The surface covered by this binder was a patch of short strands and loops on a Kazal-like domain-containing protein from Myxococcota, with exposed hydrophobic side chains interspersed among polar groups. The sequence used may represent only one domain of that protein. All structures and effects described here came from computation, and none from experiment.

Target sequence: MVGGEVGDDCGGLVGLTCGEGLFCAYGPGDLCGAADALGTCAWQPEVCTALWDPVCGCDGRTYSNSCYAASAGVSVSHEGECPAPGNGEGEICGGIAGFRCAAGLACDMSINDFCGADLAGVCVVDDGLGYCTREYMPVCGCDGVTYGNDCERRAAMVALDHEGACR

Starting binder, a helical minibinder of 80 residues: SVELARLYNKTIAAIESGASDEEVERLRRAFVEESVFARPSMQRQLRELFERMADEKEAAGDFDAARQYRETFEALRRAQ

The predicted pose of the binder on its target:
């Protein structure tokens, strides 16, 4: 089966391919091929200039310019360098420094037993698999919400203001 | 780790509230001891933060807080 030529559609629901020496290039708004978006077959250059005009590839790597990304067969996700990786599971997040968690992790503030504007939390997996009993032993979260028990406050990732209902 | 984050929060809160040198030193010691189990990238981020906070407080004229942040930075550097 011969793949498409330069300028032909590629990817999408059916997985259209490009011919030899080409790659499926996705543009802005094509989400790196997510949601069955179509790309366009483009030539993979063998030689690139040394121009520093960085782009972030759909593979999560920073390339010196779009030519280097195309030479690797990688579409540009956005112009500019890729964002720095976020902190891993169990590492500090938030706080004065504003540390961010890596993709797939949430910043859990429930580790704190006092309130404050610039408190840090820890990065945790946010897979929605938590379970709490129905025991009623209310606590007040730093968000001003009364939680039915401490497990529910922790599941909401909210710091503890005090035991008992909020007033 | 949870304990590292808790000690981080308590140490900063103690420095910012002007707690006694003895209380800050107690929290600093516990925080620094826990920090050695963090990954190298987290260790570096913490050193950089405390150095930056020391510089910021010094520039703002808060020399007591600046001293405490500087001492914490040096303790992190020595332990790591």

On the target, the site comprised the strand segments Gly90 to Ile92 and Ala120 to Val122, together with loops carrying Asn87, Ile96, Ala97, Phe99 and much of the stretch from Ile111 to Leu119. The binder's helix 1 ran past the target's Ile92, Ile111, Asn112 and Ala120, while helix 3 faced Asn87, Ile92, Ile96 and Phe99. Each mutant was built on the best design so far and compared with it.

## Mutant 1: A5L

In silico, A5L sharply lowered affinity for the target, and the starting design was kept. The binder's Ala5, in helix 1, sat just within reach of the target's Ile92, Ile111, Gly121 and Val122. With leucine there, no reliable binding arrangement emerged. Light contact can suggest room to spare, but this methyl group probably occupied a space too shallow for anything as large as leucine.

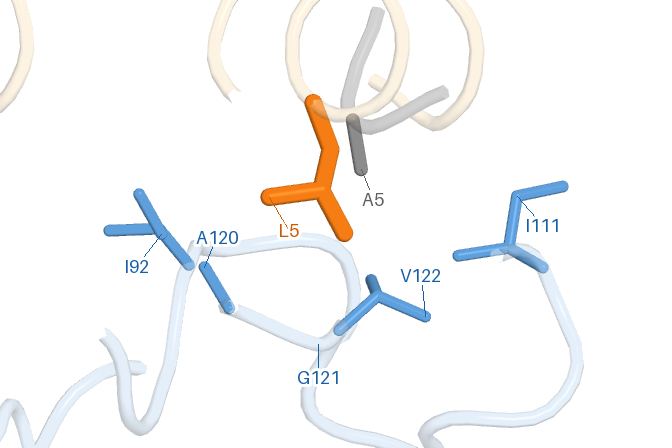
A5L beside the target's Ile92, Ile111, Gly121 and Val122, with the old side chain in gray, the new one in orange and target residues in blue. These views use one predicted model apiece and draw its polar contacts as dashes; the text follows the consensus of the predictions, so the two can differ.

## Mutant 2: R39H+L46I

Applied to this binder, R39H+L46I was predicted to be detrimental to binding and was dropped. Arg39, in a binder loop, had formed a salt bridge with the target's Glu91, which the shorter, mostly uncharged histidine only grazed. Position 46 in helix 3 brushed the target's Ile92 as either leucine or isoleucine. Against the target's Phe99, the binder's Tyr8 gained packing and Leu49 lost it. The missing salt bridge was a plausible cause, though the two mutations were not separated.

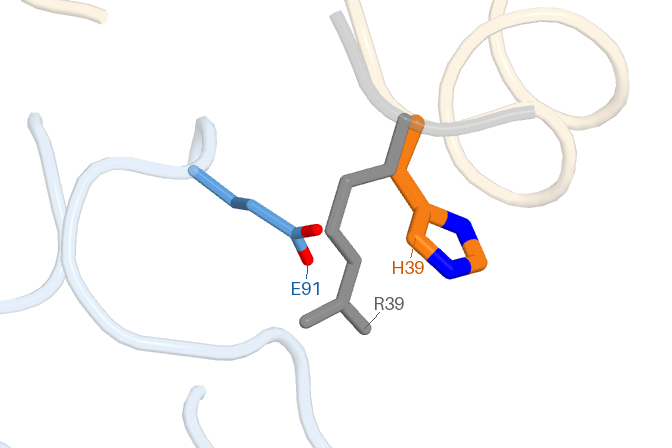
R39H beside the target's Glu91.

## Mutant 3: M42Q

With M42Q, the complex was expected to form more readily, and this mutant became the best design so far. The binder's Met42, in helix 3, had simply rested against the target's Ile92. Glutamine kept that contact, packed against Glu91 as well, and hydrogen-bonded to the backbone of Ile92. The binder's Leu46 also settled onto Ile92. Glutamine has about the reach of methionine but ends in an amide, which seemed to suit a strand offering both a hydrophobic side chain and an available backbone group.

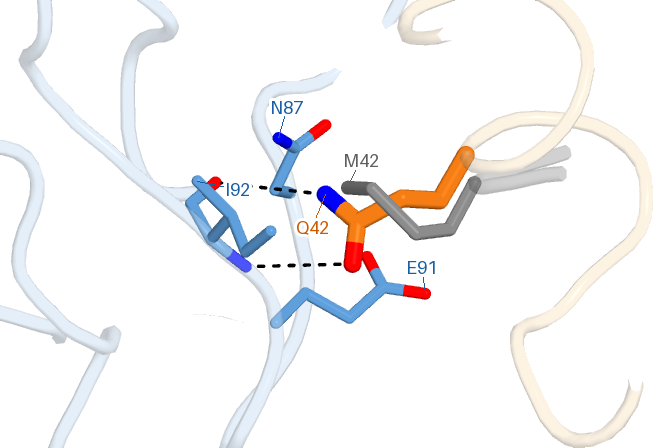
M42Q with the target's Asn87, Glu91 and Ile92.

## Mutant 4: L46I+M53F

Computed affinity fell steeply with L46I+M53F, so neither mutation was retained. The binder's Leu46 now packed against the target's Ile92, and isoleucine largely gave up that contact. Farther along helix 3, phenylalanine lay against the target's Ile96 just as Met53 had. Isoleucine branches close to the backbone and may have reached less well from the helix, but a poor fit of the aromatic ring could also have contributed.

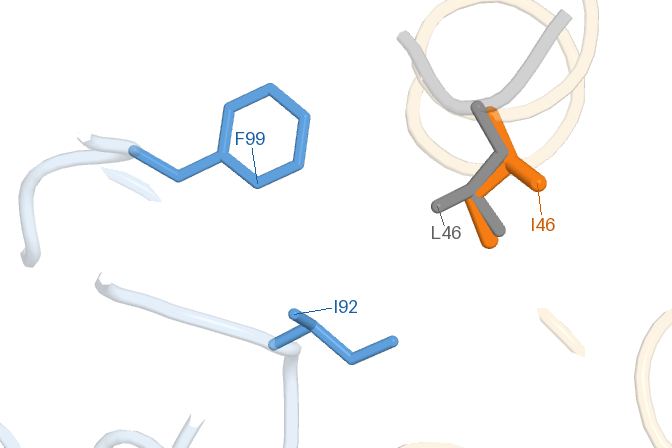
L46I with the target's Ile92 and Phe99.

## Mutant 5: R6A+I12V

R6A+I12V was predicted to harm binding and was set aside. The binder's Arg6 had reached from helix 1 to hydrogen-bond with the backbone of the target's Ile111, something alanine's methyl group could not do. Binder position 12 made only glancing contact with the target's Ile96 before and after. The lost hydrogen bond was the likelier explanation, although neither mutation was tested alone.

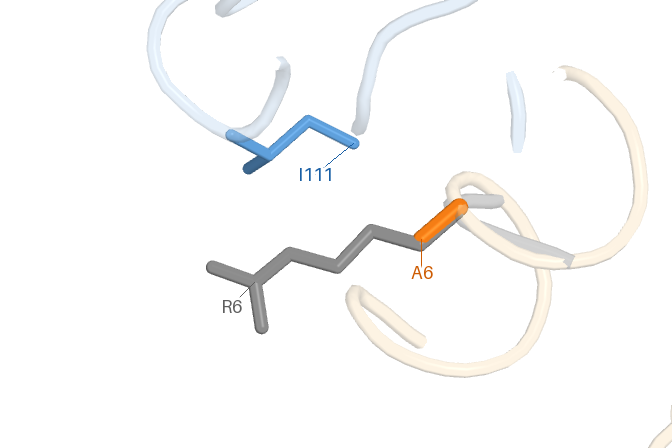
R6A beside the target's Ile111.

## Mutant 6: Y8F+L49N

After Y8F+L49N, the complex was expected to form about as readily as before, and the best design so far stood. The binder's Tyr8 had packed against the target's Ile92 and Ala120, and phenylalanine added Ile96 and Ala97. In helix 3, asparagine at position 49 kept leucine's contact with the target's Ala97 but lost Phe99.

The surroundings shifted too. The binder's Gln42 let go of the target's Glu91 and Ile92, backbone bond included, and joined the binder's Arg39 in hydrogen-bonding to the target's Asn87. The binder's Ala5 closed onto Ile92. Gains and losses apparently balanced.

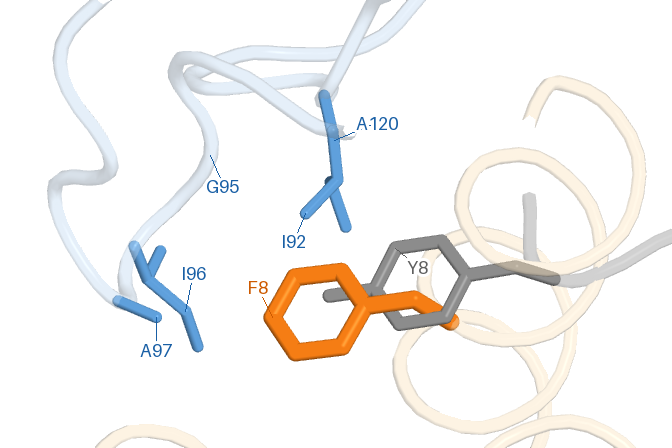
Y8F with the target's Ile92, Ile96, Ala97 and Ala120.

## Mutant 7: L4A+Y8L

In silico, L4A+Y8L raised affinity for the target, and both mutations were carried forward. Each made a helix 1 side chain smaller. Alanine at position 4 mostly withdrew from the target's Ile92, where leucine had packed, while leucine at position 8 kept tyrosine's contact with Ile92 but lost Ala120. The binder's Leu49 also came off the target's Ala97. Since these were all losses, the contacts did not explain the gain. Less bulk may have let the helix sit more comfortably, but neither mutation could be credited individually.

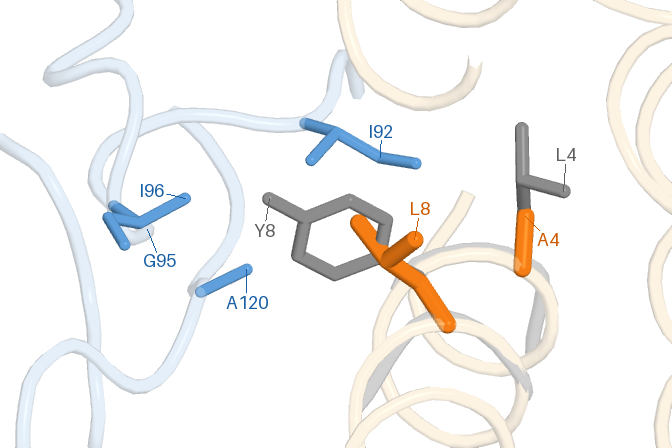
L4A+Y8L with the target's Ile92, Ile96 and Ala120.

## Mutant 8: Q42M

Applied to this binder, Q42M was predicted to be strongly detrimental, and glutamine stayed. The restored methionine still packed against the target's Ile92 but lost the backbone hydrogen bond and the contact with Glu91. The binder's Gln45 also lost its hydrogen bond to the target's Asn87, while Leu49 regained the target's Ala97. This reversal supported the idea that the amide mattered, perhaps partly by positioning helix 3 for its neighbor's bond.

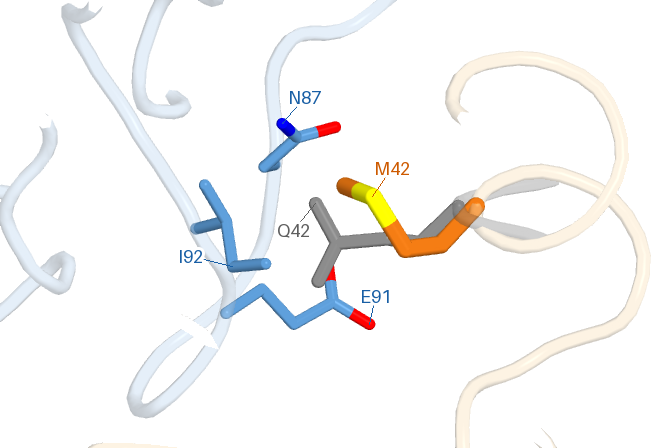
Q42M with the target's Asn87, Glu91 and Ile92.

## Mutant 9: R52L

With R52L, the complex was expected to form just about as readily, and the mutation was not adopted. The binder's Arg52, in helix 3, only skimmed the target's Ala97, and leucine made no persistent contact. The position seemed too peripheral for its charge or hydrophobicity to matter much.

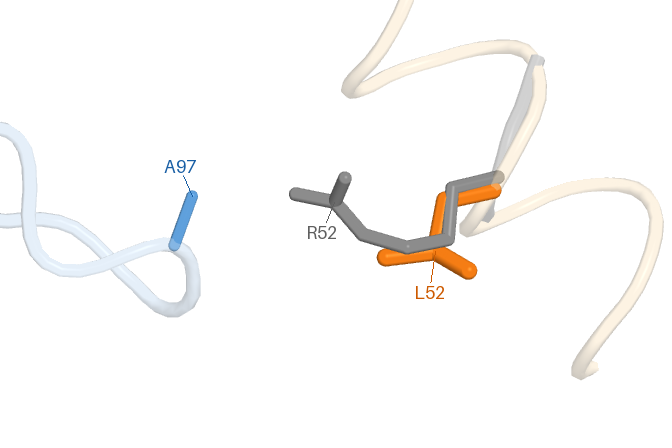
R52L near the target's Ala97.

## Mutant 10: Q45N

Modelled affinity dropped sharply with Q45N, which was discarded. The binder's Gln45, in helix 3, had both packed against the target's Phe99 and hydrogen-bonded to Asn87. Asparagine kept the packing but lost the bond, and renewed contact between the binder's Leu49 and the target's Ala97 did not make up for it. The amide was the same but sat one methylene closer to the helix, so the problem was probably reach.

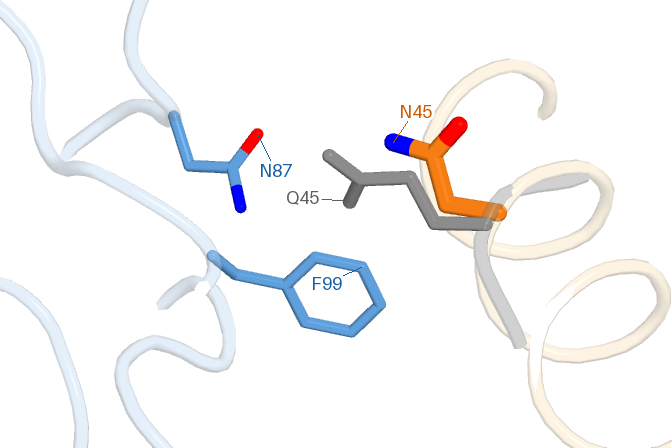
Q45N with the target's Asn87 and Phe99.

## Mutant 11: Q42M+L49V

Q42M+L49V was predicted to be very damaging to binding, leaving the best design so far unchanged. Methionine at binder position 42 packed against the target's Asn87 and Ile92, without glutamine's backbone bond or its Glu91 contact. Valine at position 49 lay against the target's Ala97 instead of Phe99. The binder's Leu46 moved from the target's Ile92 to Phe99, and Gln45 lost its bond to the target's Asn87. The binder's Arg39 bonded to Asn87 and packed against Glu91, but brought no rescue. Q42M alone had already caused a large predicted loss, so valine's own effect remained unclear.

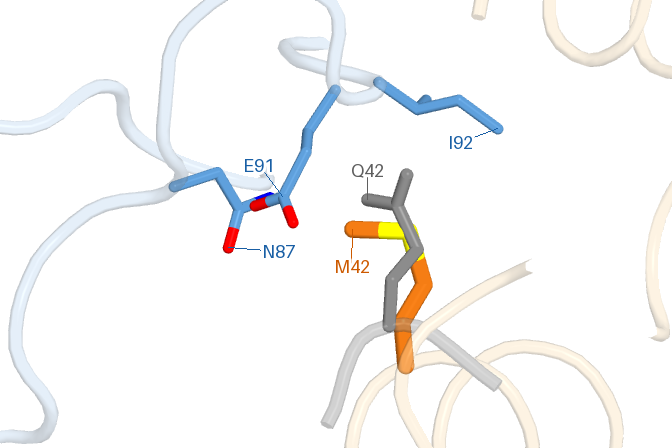
Q42M with the target's Asn87, Glu91 and Ile92.

## Mutant 12: N9D

With N9D, the complex was expected to form far less readily, and asparagine was kept. The binder's Asn9, in helix 1, hydrogen-bonded to the target's Asn112 and to the backbone of Ala120, while packing against Phe114, Leu119 and Ala120. Aspartate retained the backbone bond and the Leu119 and Ala120 contacts but lost Asn112 and Phe114. Elsewhere, the binder's Leu49 regained the target's Ala97. The two side chains are nearly identical in shape, which pointed to chemistry: aspartate lacks the amide's hydrogen-bond donor and brings a charge into fairly hydrophobic surroundings.

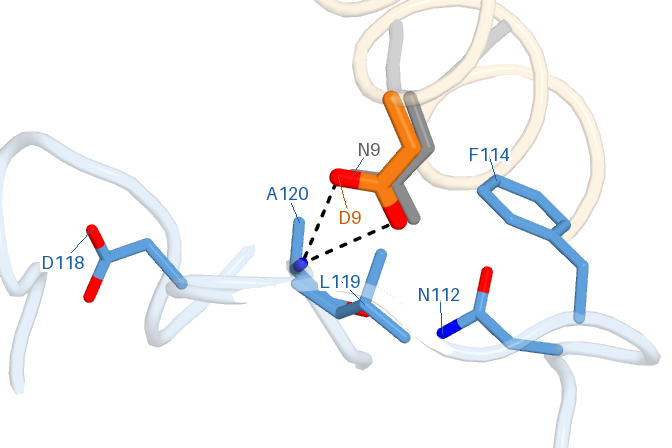
N9D with the target's Asn112, Phe114, Leu119 and Ala120.

## Mutant 13: V2N+A13Q

In silico, V2N+A13Q raised affinity, and this mutant became the best design so far. At the start of helix 1, asparagine kept valine's contact with the target's Ile111 but lost Val122. The binder's Ala13 had made no lasting contact, whereas glutamine reached out to pack against the target's Phe114 and hydrogen-bond to the backbone of Cys115. The binder's Arg6 also gained packing against Ile111. The new hold on the target's loop was an attractive explanation, although A13Q was never tested apart from V2N.

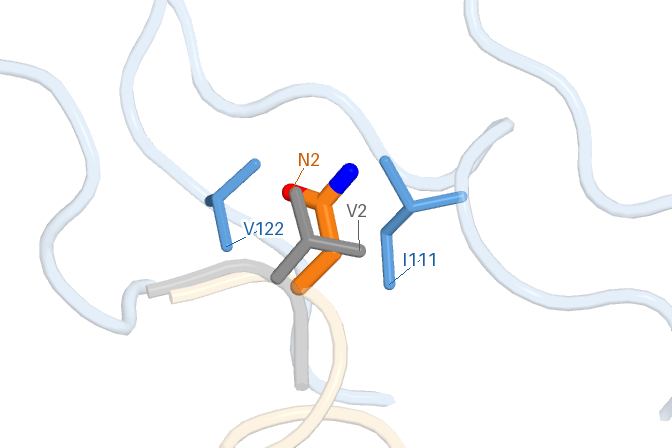
V2N with the target's Ile111 and Val122.

## Mutant 14: A4S

Applied to this binder, A4S was predicted to be neutral, so alanine remained. Both side chains made only faint contact with the target's Ile92. The added hydroxyl found no partner on the target, and either small residue appeared acceptable at this spot on helix 1.

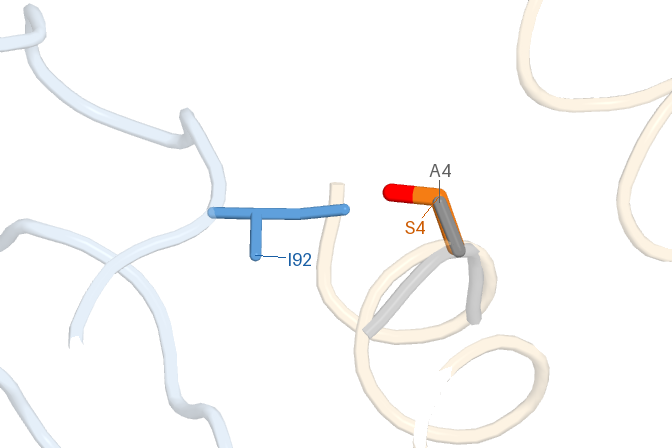
A4S beside the target's Ile92.

## Mutant 15: M53Q

After M53Q, the complex was expected to form about as readily as before, and methionine was retained. Glutamine packed against the target's Ile96 as the binder's Met53 had, and the binder's Leu49 picked up the target's Ala97. The same exchange at position 42 had added a hydrogen bond to the target. Here it added none, and glutamine's methylenes presumably just stood in for those of methionine.

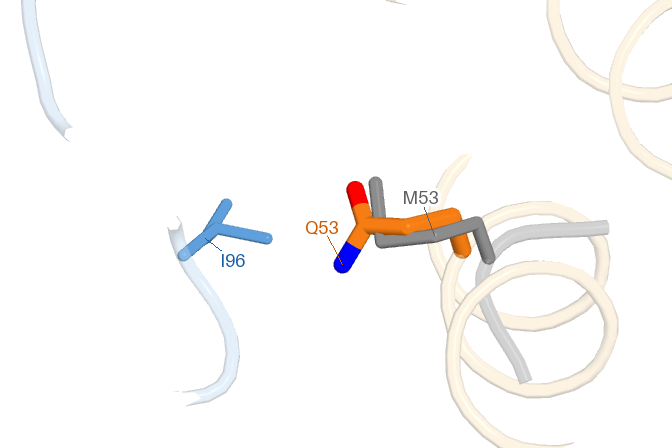
M53Q beside the target's Ile96.

## Mutant 16: Q42E+L49F

Computed affinity was lower with Q42E+L49F, and neither mutation was kept. Glutamate at binder position 42 preserved the hydrogen bond to the backbone of the target's Ile92 and the packing against Glu91. However, it lost the packing against Ile92 and put a negative charge close to that of Glu91. Phenylalanine at binder position 49 lay against the target's Ile96 and Ala97 instead of Phe99, and the binder's Met53 lost Ile96. Charge repulsion, rearrangement around the larger ring, or both could have been responsible.

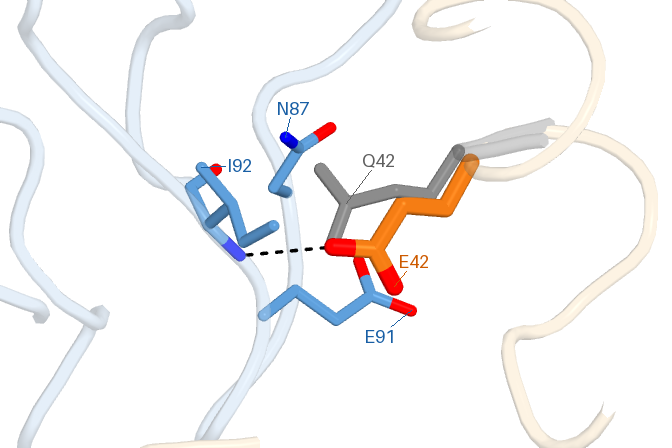
Q42E with the target's Asn87, Glu91 and Ile92.

## Mutant 17: E58R

E58R was predicted to be neutral for binding and was not carried forward. Binder position 58, in helix 3, made no sustained contact with the target as either glutamate or arginine. It was probably too far from the interface for even a charge reversal to register.

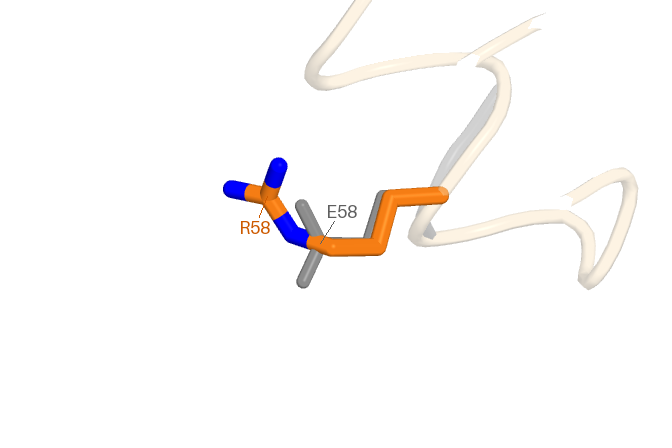
E58R on the binder, with no target residue close enough to be drawn.

## Mutant 18: R6A+N9Y

With R6A+N9Y, the complex was expected to form much less readily, and the best design so far was retained. The binder's Arg6 had packed against the target's Ile111 and bonded to its backbone, while Asn9 had bonded to the target's Asn112 and Ala120 and nestled against Phe114 and Leu119. The mutant could not be placed on the target with any confidence. An earlier mutant containing R6A had still docked, so tyrosine crowding the site at position 9 was a reasonable suspicion, though the combination may have mattered.

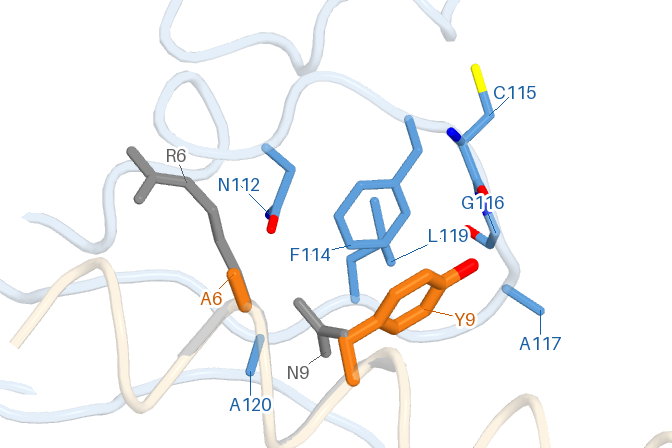
R6A+N9Y laid onto the earlier design's pose, with the target's Asn112, Phe114, Cys115, Leu119 and Ala120.

## The resulting design

The best design overall was mutant 13, which carried V2N+L4A+Y8L+A13Q+M42Q. It was predicted to bind far better than the starting design, and its interface was modelled with confidence.

Final binder: SNEAARLLNKTIQAIESGASDEEVERLRRAFVEESVFARPSQQRQLRELFERMADEKEAAGDFDAARQYRETFEALRRAQ

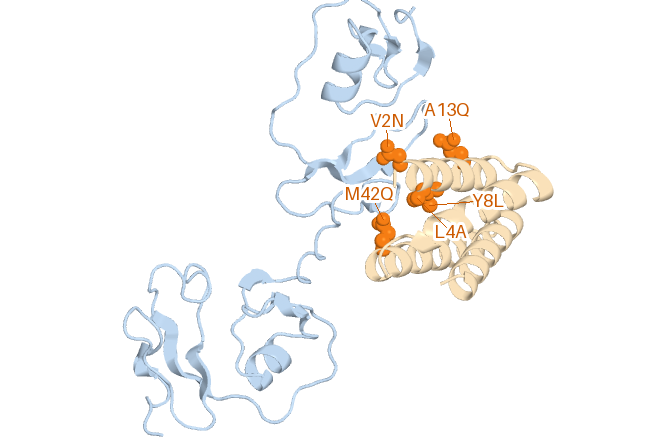
The final complex, with the target in pale blue, the binder in pale orange and the side chains that differ from the start as orange spheres.

## What this target wants from a binder

The predictions favored neutral amides of the right length, set among modest hydrophobic contacts. The clearest cases were the binder's Asn9, bonded to the target's Asn112 and the Ala120 backbone; Gln42, bonded to the Ile92 backbone; and Gln45, long enough to reach Asn87. With less direct evidence, they also favored the binder's Arg6 and Gln13, which held the target's backbone at Ile111 and Cys115.

Around these, the binder's Leu8 and Leu46 covered the target's Ile92, Leu49 met Phe99, and Met53 met Ile96, where glutamine served about as well. The binder's Ser1 paired with the target's Gly90 through the backbone, Asn2 rested on Ile111, and Lys10 on Phe114. Small residues suited binder positions 4 and 5, while positions 52 and 58 were indifferent to the substitutions tried.

The predictions argued against bulk at binder position 5, aspartate at 9, methionine at 42 and a shortened side chain at 45. Tyrosine at 9, glutamate at 42 and isoleucine at 46 were also suspect, though each appeared only alongside another mutation. Overall, the modelled complexes favored side chains that could pack against this surface and reach one of its polar groups without crowding it.